# Side chains at the interface of a minibinder and an ACT protein

The target is an amino acid-binding ACT protein from Clostridia, or possibly one domain of it. The site is a patch of strands bordered by loops and a helix, which a 93-residue minibinder meets mainly through its third helix.

Target sequence: MFVKQLSVFIENREGRLEQVTEVLKEQDINILSLSMADTTEYGMLRMIVSDPDKAKAALREKGFSAMLTDVLAVKLEDQVGELHKMTHILCSQGLNIEYMYALASANRRAMIVKASDGETAARAVTDGGLVLYSNEEMCW

Starting binder sequence: GAEQTVKDSRKEHRKWQKEFRKAEKNNASIKDLKALIKRAAVFANEMKGMLKELRKNKKNRKAVGRLAKIEWEQQELIYTLKEMLRKKKEAEQ

The two are predicted to dock like this:
Amino acid sequence: MFVKQLSVFIENREGRLEQVTEVLKEQDINILSLSMADTTEYGMLRMIVSDPDKAKAALREKGFSAMLTDVLAVKLEDQVGELHKMTHILCSQGLNIEYMYALASANRRAMIVKASDGETAARAVTDGGLVLYSNEEMCW
Amino acid sequence: GAEQTVKDSRKEHRKWQKEFRKAEKNNASIKDLKALIKRAAVFANEMKGMLKELRKNKKNRKAVGRLAKIEWEQQELIYTLKEMLRKKKEAEQ
Repeated sequence: MFVKQLSVFIENREGRLEQVTEVLKEQDINILSLSMADTTEYGMLRMIVSDPDKAKAALREKGFSAMLTDVLAVKLEDQVGELHKMTHILCSQGLNIEYMYALASANRRAMIVKASDGETAARAVTDGGLVLYSNEEMCW
Repeated sequence: GAEQTVKDSRKEHRKWQKEFRKAEKNNASIKDLKALIKRAAVFANEMKGMLKELRKNKKNRKAVGRLAKIEWEQQELIYTLKEMLRKKKEAEQ
């Protein structure tokens, strides 16, 4: 139903992304998708990784502020209008999409979505005929 | 002002840290965990609203960064409560 997103709070430092990816490389953790929201005062790195619990522990050991977040991984079929179908379903339920980003890794195509009410969003999406990836399908 | 908002939010988050430790120690029920998660999310949403307002004035940049960190910490607390709830539900099946 939900997948574990690795989130890292980054305080005003260029080069911090390189440090994060270095930690993940050293731990043999694959990055399946990545999105960065950046402001002048802080950045938020959001990732889908092969081993989110291990990644969190390794990053915290190196002094990074890392946590796990529950998100939806909505499977996108190779058909025109799939993304619109997803956004229509969520909008018709009055749900706010806080953020979303694409995942296209190996044989998986998904939209990673954080909605204002994740449980309602998950139910709405599945009731609307879309498929959610499980955390086990994302943790390789 | 902005600095008082940050100070008040940090104080409120510390209360939530105590609530979390109490729930953990007392092996809080499924009902109690659900209620805590809802209440913790209300505070997180209030801080998101405060962040939106403070961002309108660039003089608040430092306060925005500090409040964003507090909101981040509240989200981590919410996640941990949700994991406790999930584990308790599994144990009762």

All structures and binding effects described here are predicted by computation; none is measured in a laboratory. Each variant makes one mutation in the incumbent, the best binder so far, and is compared with it.

## The strand surface and its borders

Problem: What follows from mutating the binder's tryptophan 72 to phenylalanine?

Solution: Predicted binding is stronger, and this variant becomes the incumbent. Both rings lie against the target's Ser7, Val8, Phe9, Met44, Ser65, Ala66 and Met67. Since the partners are unchanged, the smaller ring probably fits this largely nonpolar patch more comfortably.

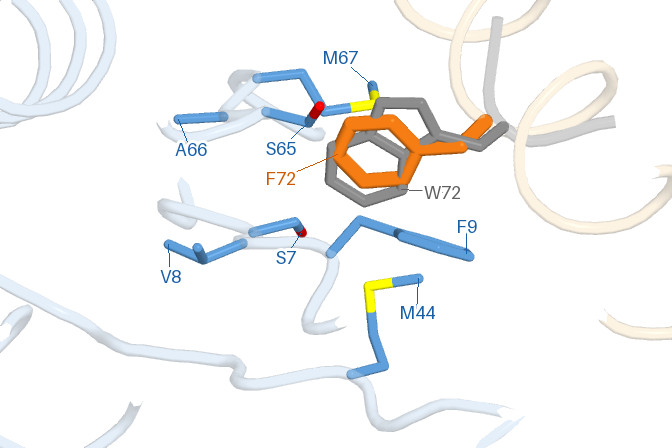
Tryptophan 72 (gray) to phenylalanine (orange), with target residues including Phe9, Met44 and Met67 in blue. These views use one predicted model apiece and draw its polar contacts as dashes; a bond that most other predictions lack is treated as absent in the text.

Problem: How does arginine 61 to tyrosine fare?

Solution: The mutation is predicted to be neutral, so the incumbent stays. Arg61 rests against the target's loop residue Glu41, which tyrosine only grazes, suggesting that this contact contributes little.

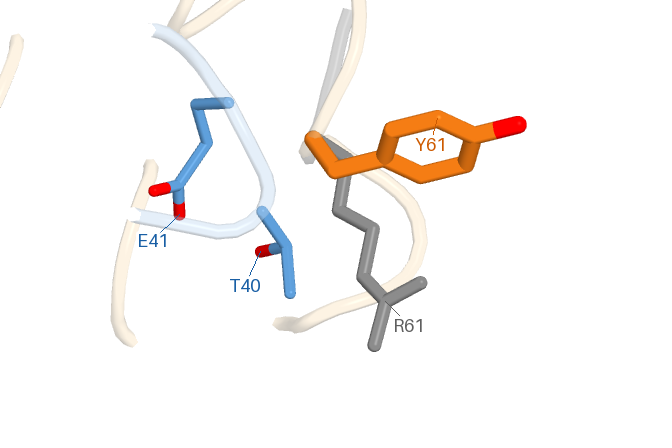
Arginine 61 to tyrosine, beside target Thr40 and Glu41.

Problem: What is the effect of glutamate 76 to glycine?

Solution: The modelled interface improves, and Gly76 is carried forward. Glu76 forms a salt bridge with target Arg60 and leans on Met67; glycine loses the bridge and hardly reaches Met67. Elsewhere, binder Arg61 gains contact with target Thr40. Removing the side chain may let the helix settle better, outweighing the lost charge pair.

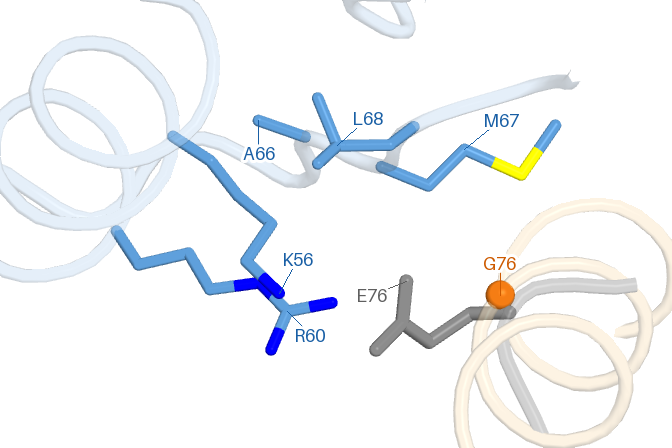
Glutamate 76 to glycine, near target Lys56, Arg60 and Met67.

Problem: Does it matter if glutamate 73 is changed to glutamine?

Solution: The calculation strongly disfavors it, and Glu73 is kept. Glutamate forms a hydrogen bond with target Ser65, whereas the variant has no reliable placement on the target. A charged carboxylate may accept that bond better than an amide, though one bond hardly explains so large an effect.

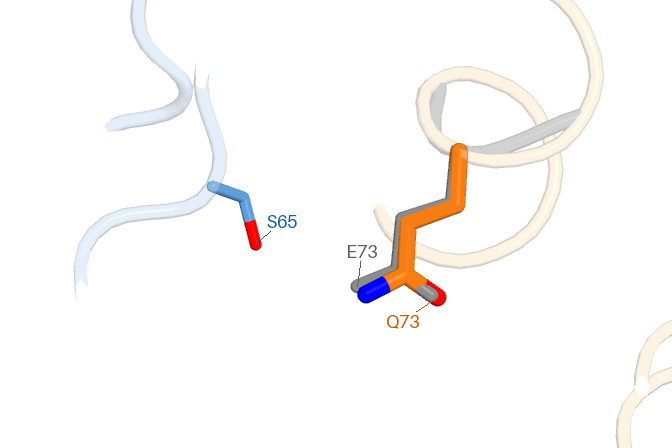
Glutamate 73 to glutamine, overlaid on the earlier pose beside target Ser65.

Problem: What happens on mutating phenylalanine 72 to lysine?

Solution: Predicted binding is far weaker, so the incumbent stands. Phe72 sits among the target's Val8, Phe9, Met44 and Met67, and with lysine no dependable complex emerges. Burying a charge among these nonpolar residues is probably costly.

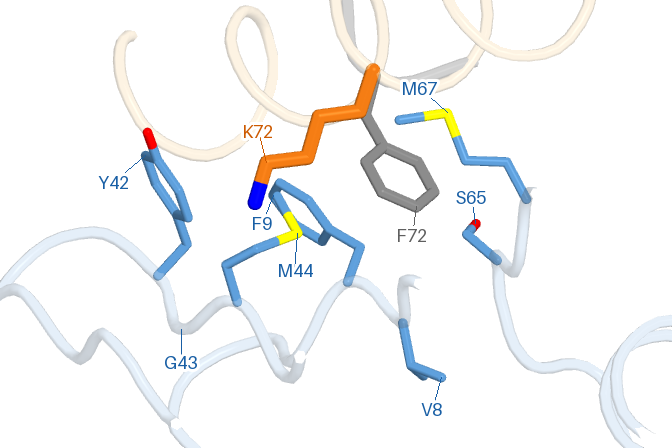
Phenylalanine 72 to lysine, superimposed on the earlier pose with target Phe9, Met44 and Met67.

Problem: And phenylalanine 72 to tyrosine?

Solution: This is expected to reduce affinity sharply, and Phe72 remains. Tyrosine adds only a hydroxyl, yet the binder's position over the strands becomes uncertain. Because the larger tryptophan can occupy this patch, the likely trouble is a polar group at the ring's tip rather than overall size.

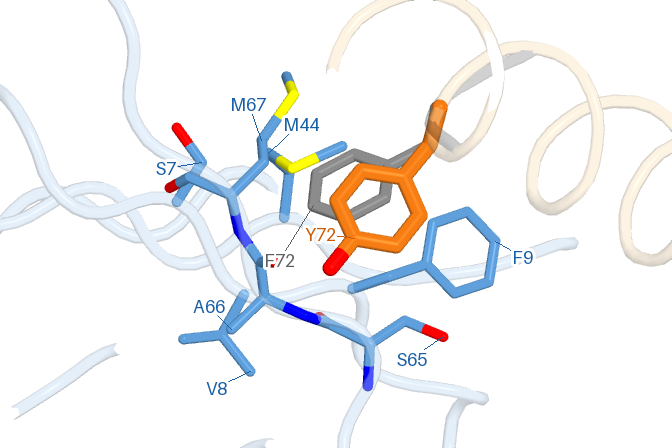
Phenylalanine 72 to tyrosine, laid onto the earlier pose near target Ser7, Phe9 and Met67.

## Charged side chains along the third helix

Problem: How does the design respond to glutamate 83 to valine?

Solution: The modelled interface deteriorates greatly, and the mutation is dropped. In the incumbent, Glu83 forms a salt bridge with target Lys4. The variant docks differently, with Val83 just brushing target Thr39, so the charge pair may help to orient this incumbent.

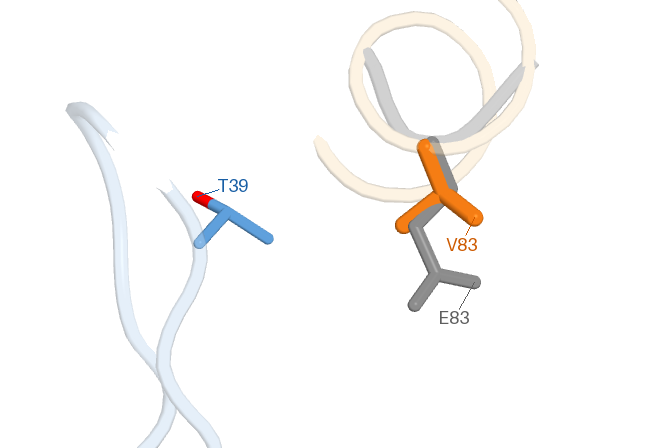
Glutamate 83 to valine near target Thr39, with the previous binder laid onto the new pose.

Problem: What does lysine 69 to glutamate do?

Solution: It is predicted to be highly deleterious, so Lys69 stays. Lysine lies along the target's Phe9 and Glu11 and forms a salt bridge with the latter. The variant cannot be placed with confidence, plausibly because attraction to Glu11 turns into repulsion.

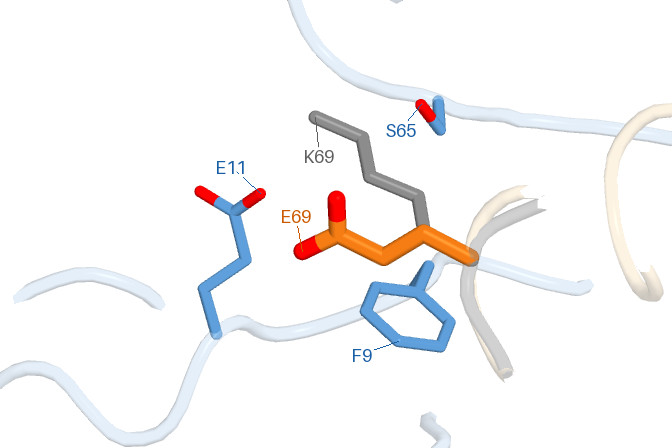
Lysine 69 to glutamate, overlaid on the earlier pose with target Phe9, Glu11 and Ser65.

## The target loop and neighboring strands

Problem: What comes of changing arginine 61 to glutamine?

Solution: Predicted binding is about the same, and the incumbent keeps Arg61. Both side chains contact target Thr40 and Glu41 and hydrogen-bond to the Thr40 backbone. As with tyrosine, losing the positive charge seems to matter little.

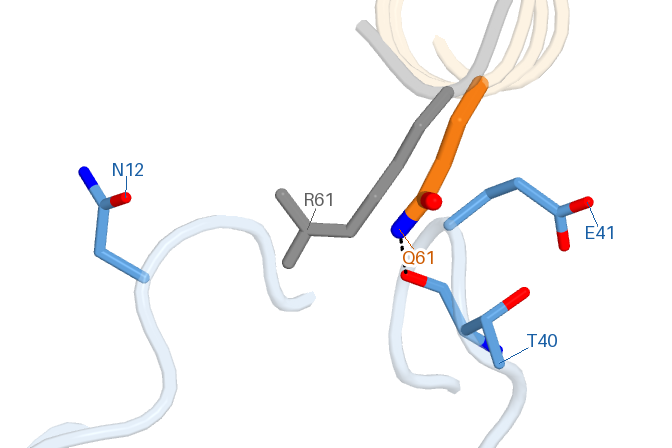
Arginine 61 to glutamine, alongside target Asn12, Thr40 and Glu41.

Problem: How does glycine 65 to leucine compare with the incumbent?

Solution: The calculation has no clear preference, so Gly65 stays. Glycine only skims target Phe9, Glu41 and Tyr42, while leucine makes fuller contact with Phe9, Glu11 and Glu41. However, binder Glu83 now lies near the like-charged target Asp70, which may offset any gain from packing.

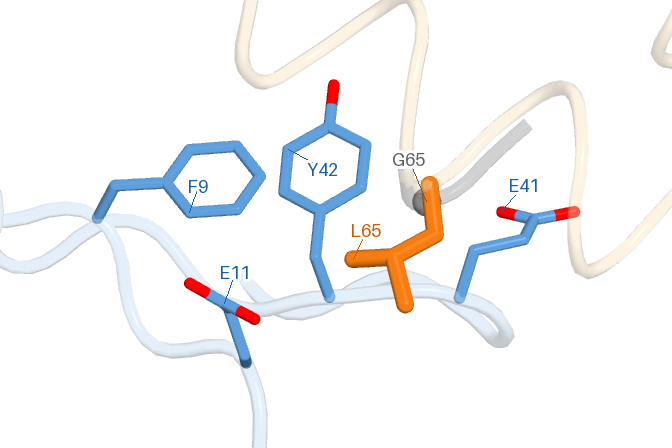
Glycine 65 to leucine, among target Phe9, Glu11, Glu41 and Tyr42.

Problem: What is predicted for alanine 68 to tyrosine?

Solution: The mutation is expected to reduce affinity and is set aside. Either residue touches target Phe9 and Tyr42, but the variant loses the hydrogen bond from Arg55, on the binder's second helix, to Tyr42. The bulky ring gains no new partner and may disturb the fit against the loop.

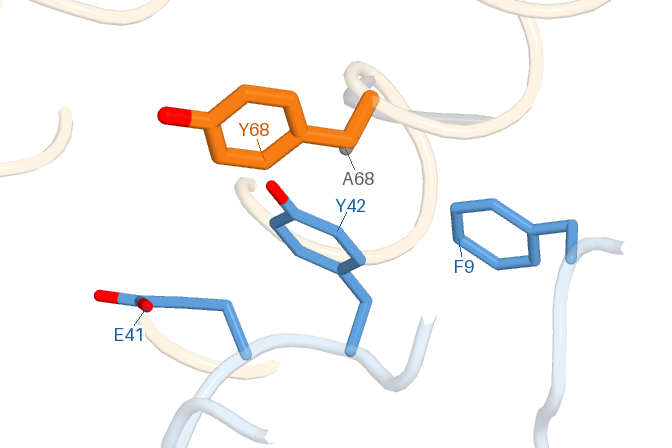
Alanine 68 to tyrosine, with target Phe9, Glu41 and Tyr42.

Problem: Where does glycine 65 to lysine leave the design?

Solution: Predicted binding is much weaker, and the incumbent is unchanged. Glycine's light contact with target Phe9, Glu41 and Tyr42 gives way to a complex with no trustworthy arrangement. The contacts do not explain this, since leucine is tolerated and the nearby target glutamates might seem to suit lysine.

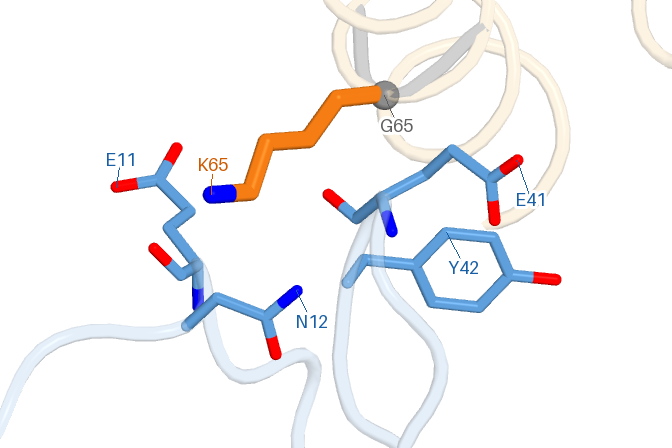
Glycine 65 to lysine, superimposed on the earlier pose near target Glu11, Glu41 and Tyr42.

Problem: What results from mutating phenylalanine 72 to isoleucine?

Solution: The variant is heavily disfavored by the calculation, and Phe72 is retained. The ring spans the target's strands from Phe9 to Met67, whereas the isoleucine variant finds no convincing binding position. Being nonpolar is apparently insufficient: a short, branched side chain probably cannot cover the surface as a flat ring does.

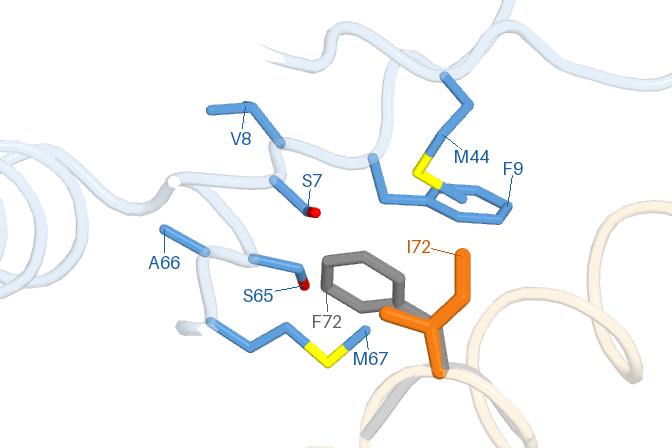
Phenylalanine 72 to isoleucine, laid onto the earlier pose with target Val8, Phe9, Met44 and Met67.

Problem: How does glycine 65 to tryptophan turn out?

Solution: The modelled interface deteriorates, so glycine stays. Tryptophan presses against target Glu11, Glu41 and Tyr42, where glycine makes little contact, but binder Arg61 no longer rests on target Thr40. The large ring may nudge this part of the helix away from the loop.

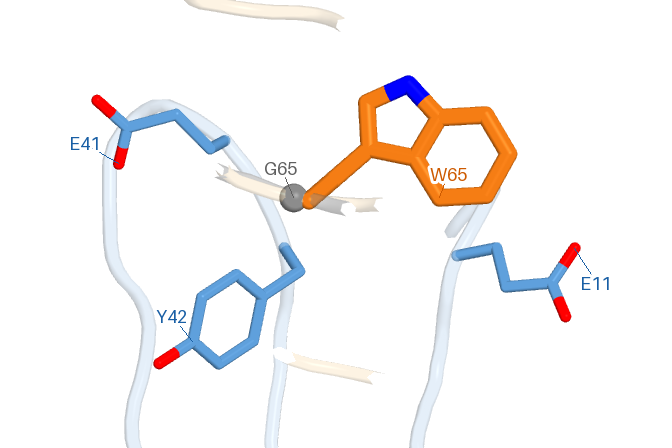
Glycine 65 to tryptophan, next to target Glu11, Glu41 and Tyr42.

## The polar rim of the site

Problem: What is the outcome of lysine 69 to tryptophan?

Solution: A large loss of affinity is expected, and Lys69 is kept. Lysine offers both a hydrocarbon stem for target Phe9 and a charge for Glu11; with tryptophan, the binder's placement is unresolved. Together with the glutamate variant, this suggests that the salt bridge matters.

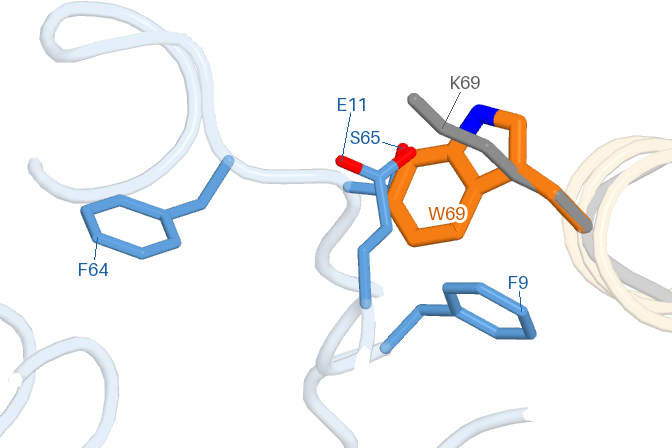
Lysine 69 to tryptophan, overlaid on the earlier pose beside target Phe9, Glu11 and Phe64.

Problem: What does the calculation make of threonine 80 to aspartate?

Solution: The mutation is predicted to be beneficial, and the variant becomes the incumbent. Thr80 has no consistent target contact, whereas Asp80 forms salt bridges with both Lys56 and Arg60 on the target's helix. Binder Glu73 also gains packing against target Ser65. The carboxylate probably helps by complementing two neighboring positive charges at once.

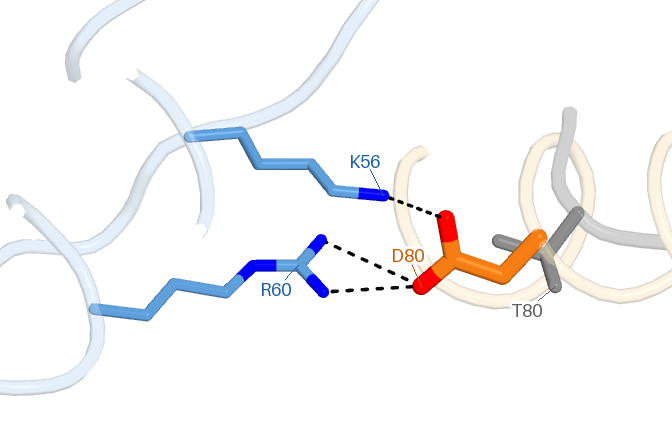
Threonine 80 to aspartate, with target Lys56 and Arg60.

## The whole interface

The best design overall carries three mutations: tryptophan 72 to phenylalanine, glutamate 76 to glycine and threonine 80 to aspartate. Its predicted binding is far stronger than that of the starting binder, and its interface is modelled with confidence.

Final binder sequence: GAEQTVKDSRKEHRKWQKEFRKAEKNNASIKDLKALIKRAAVFANEMKGMLKELRKNKKNRKAVGRLAKIEFEQQGLIYDLKEMLRKKKEAEQ

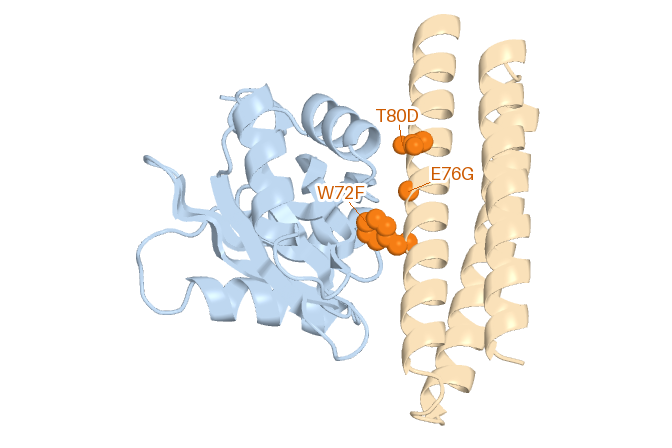
The final complex, with the target pale blue, the binder pale orange and the side chains that differ from the start as orange spheres.

The predictions favor a helix that sets a nonpolar aromatic ring on the target's strands and flanks it with matched polar groups. At binder position 72, they prefer phenylalanine to tryptophan and strongly disfavor lysine, tyrosine and isoleucine. Around it, they favor lysine at 69 for target Glu11, glutamate at 73 for Ser65, and aspartate at 80 for Lys56 and Arg60. Glutamate is also much preferred to valine at 83, although its bridge to target Lys4 is not among the final contacts.

Three untested binder residues extend the interface: Val64 meets target Glu41, Gln75 meets Met67, and Tyr79 lies on Leu68 and Thr69 while hydrogen-bonding to Asp70.

Elsewhere on the binder, the predictions lean toward small side chains, with glycine over glutamate at 76 and alanine over tyrosine at 68. Position 65 accepts glycine or leucine, and position 61 tolerates both replacements tried. The changes they advise against are a polar or non-aromatic side chain at 72, loss of the charge at 69 or 73, a large ring at 65 or 68, and lysine at 65.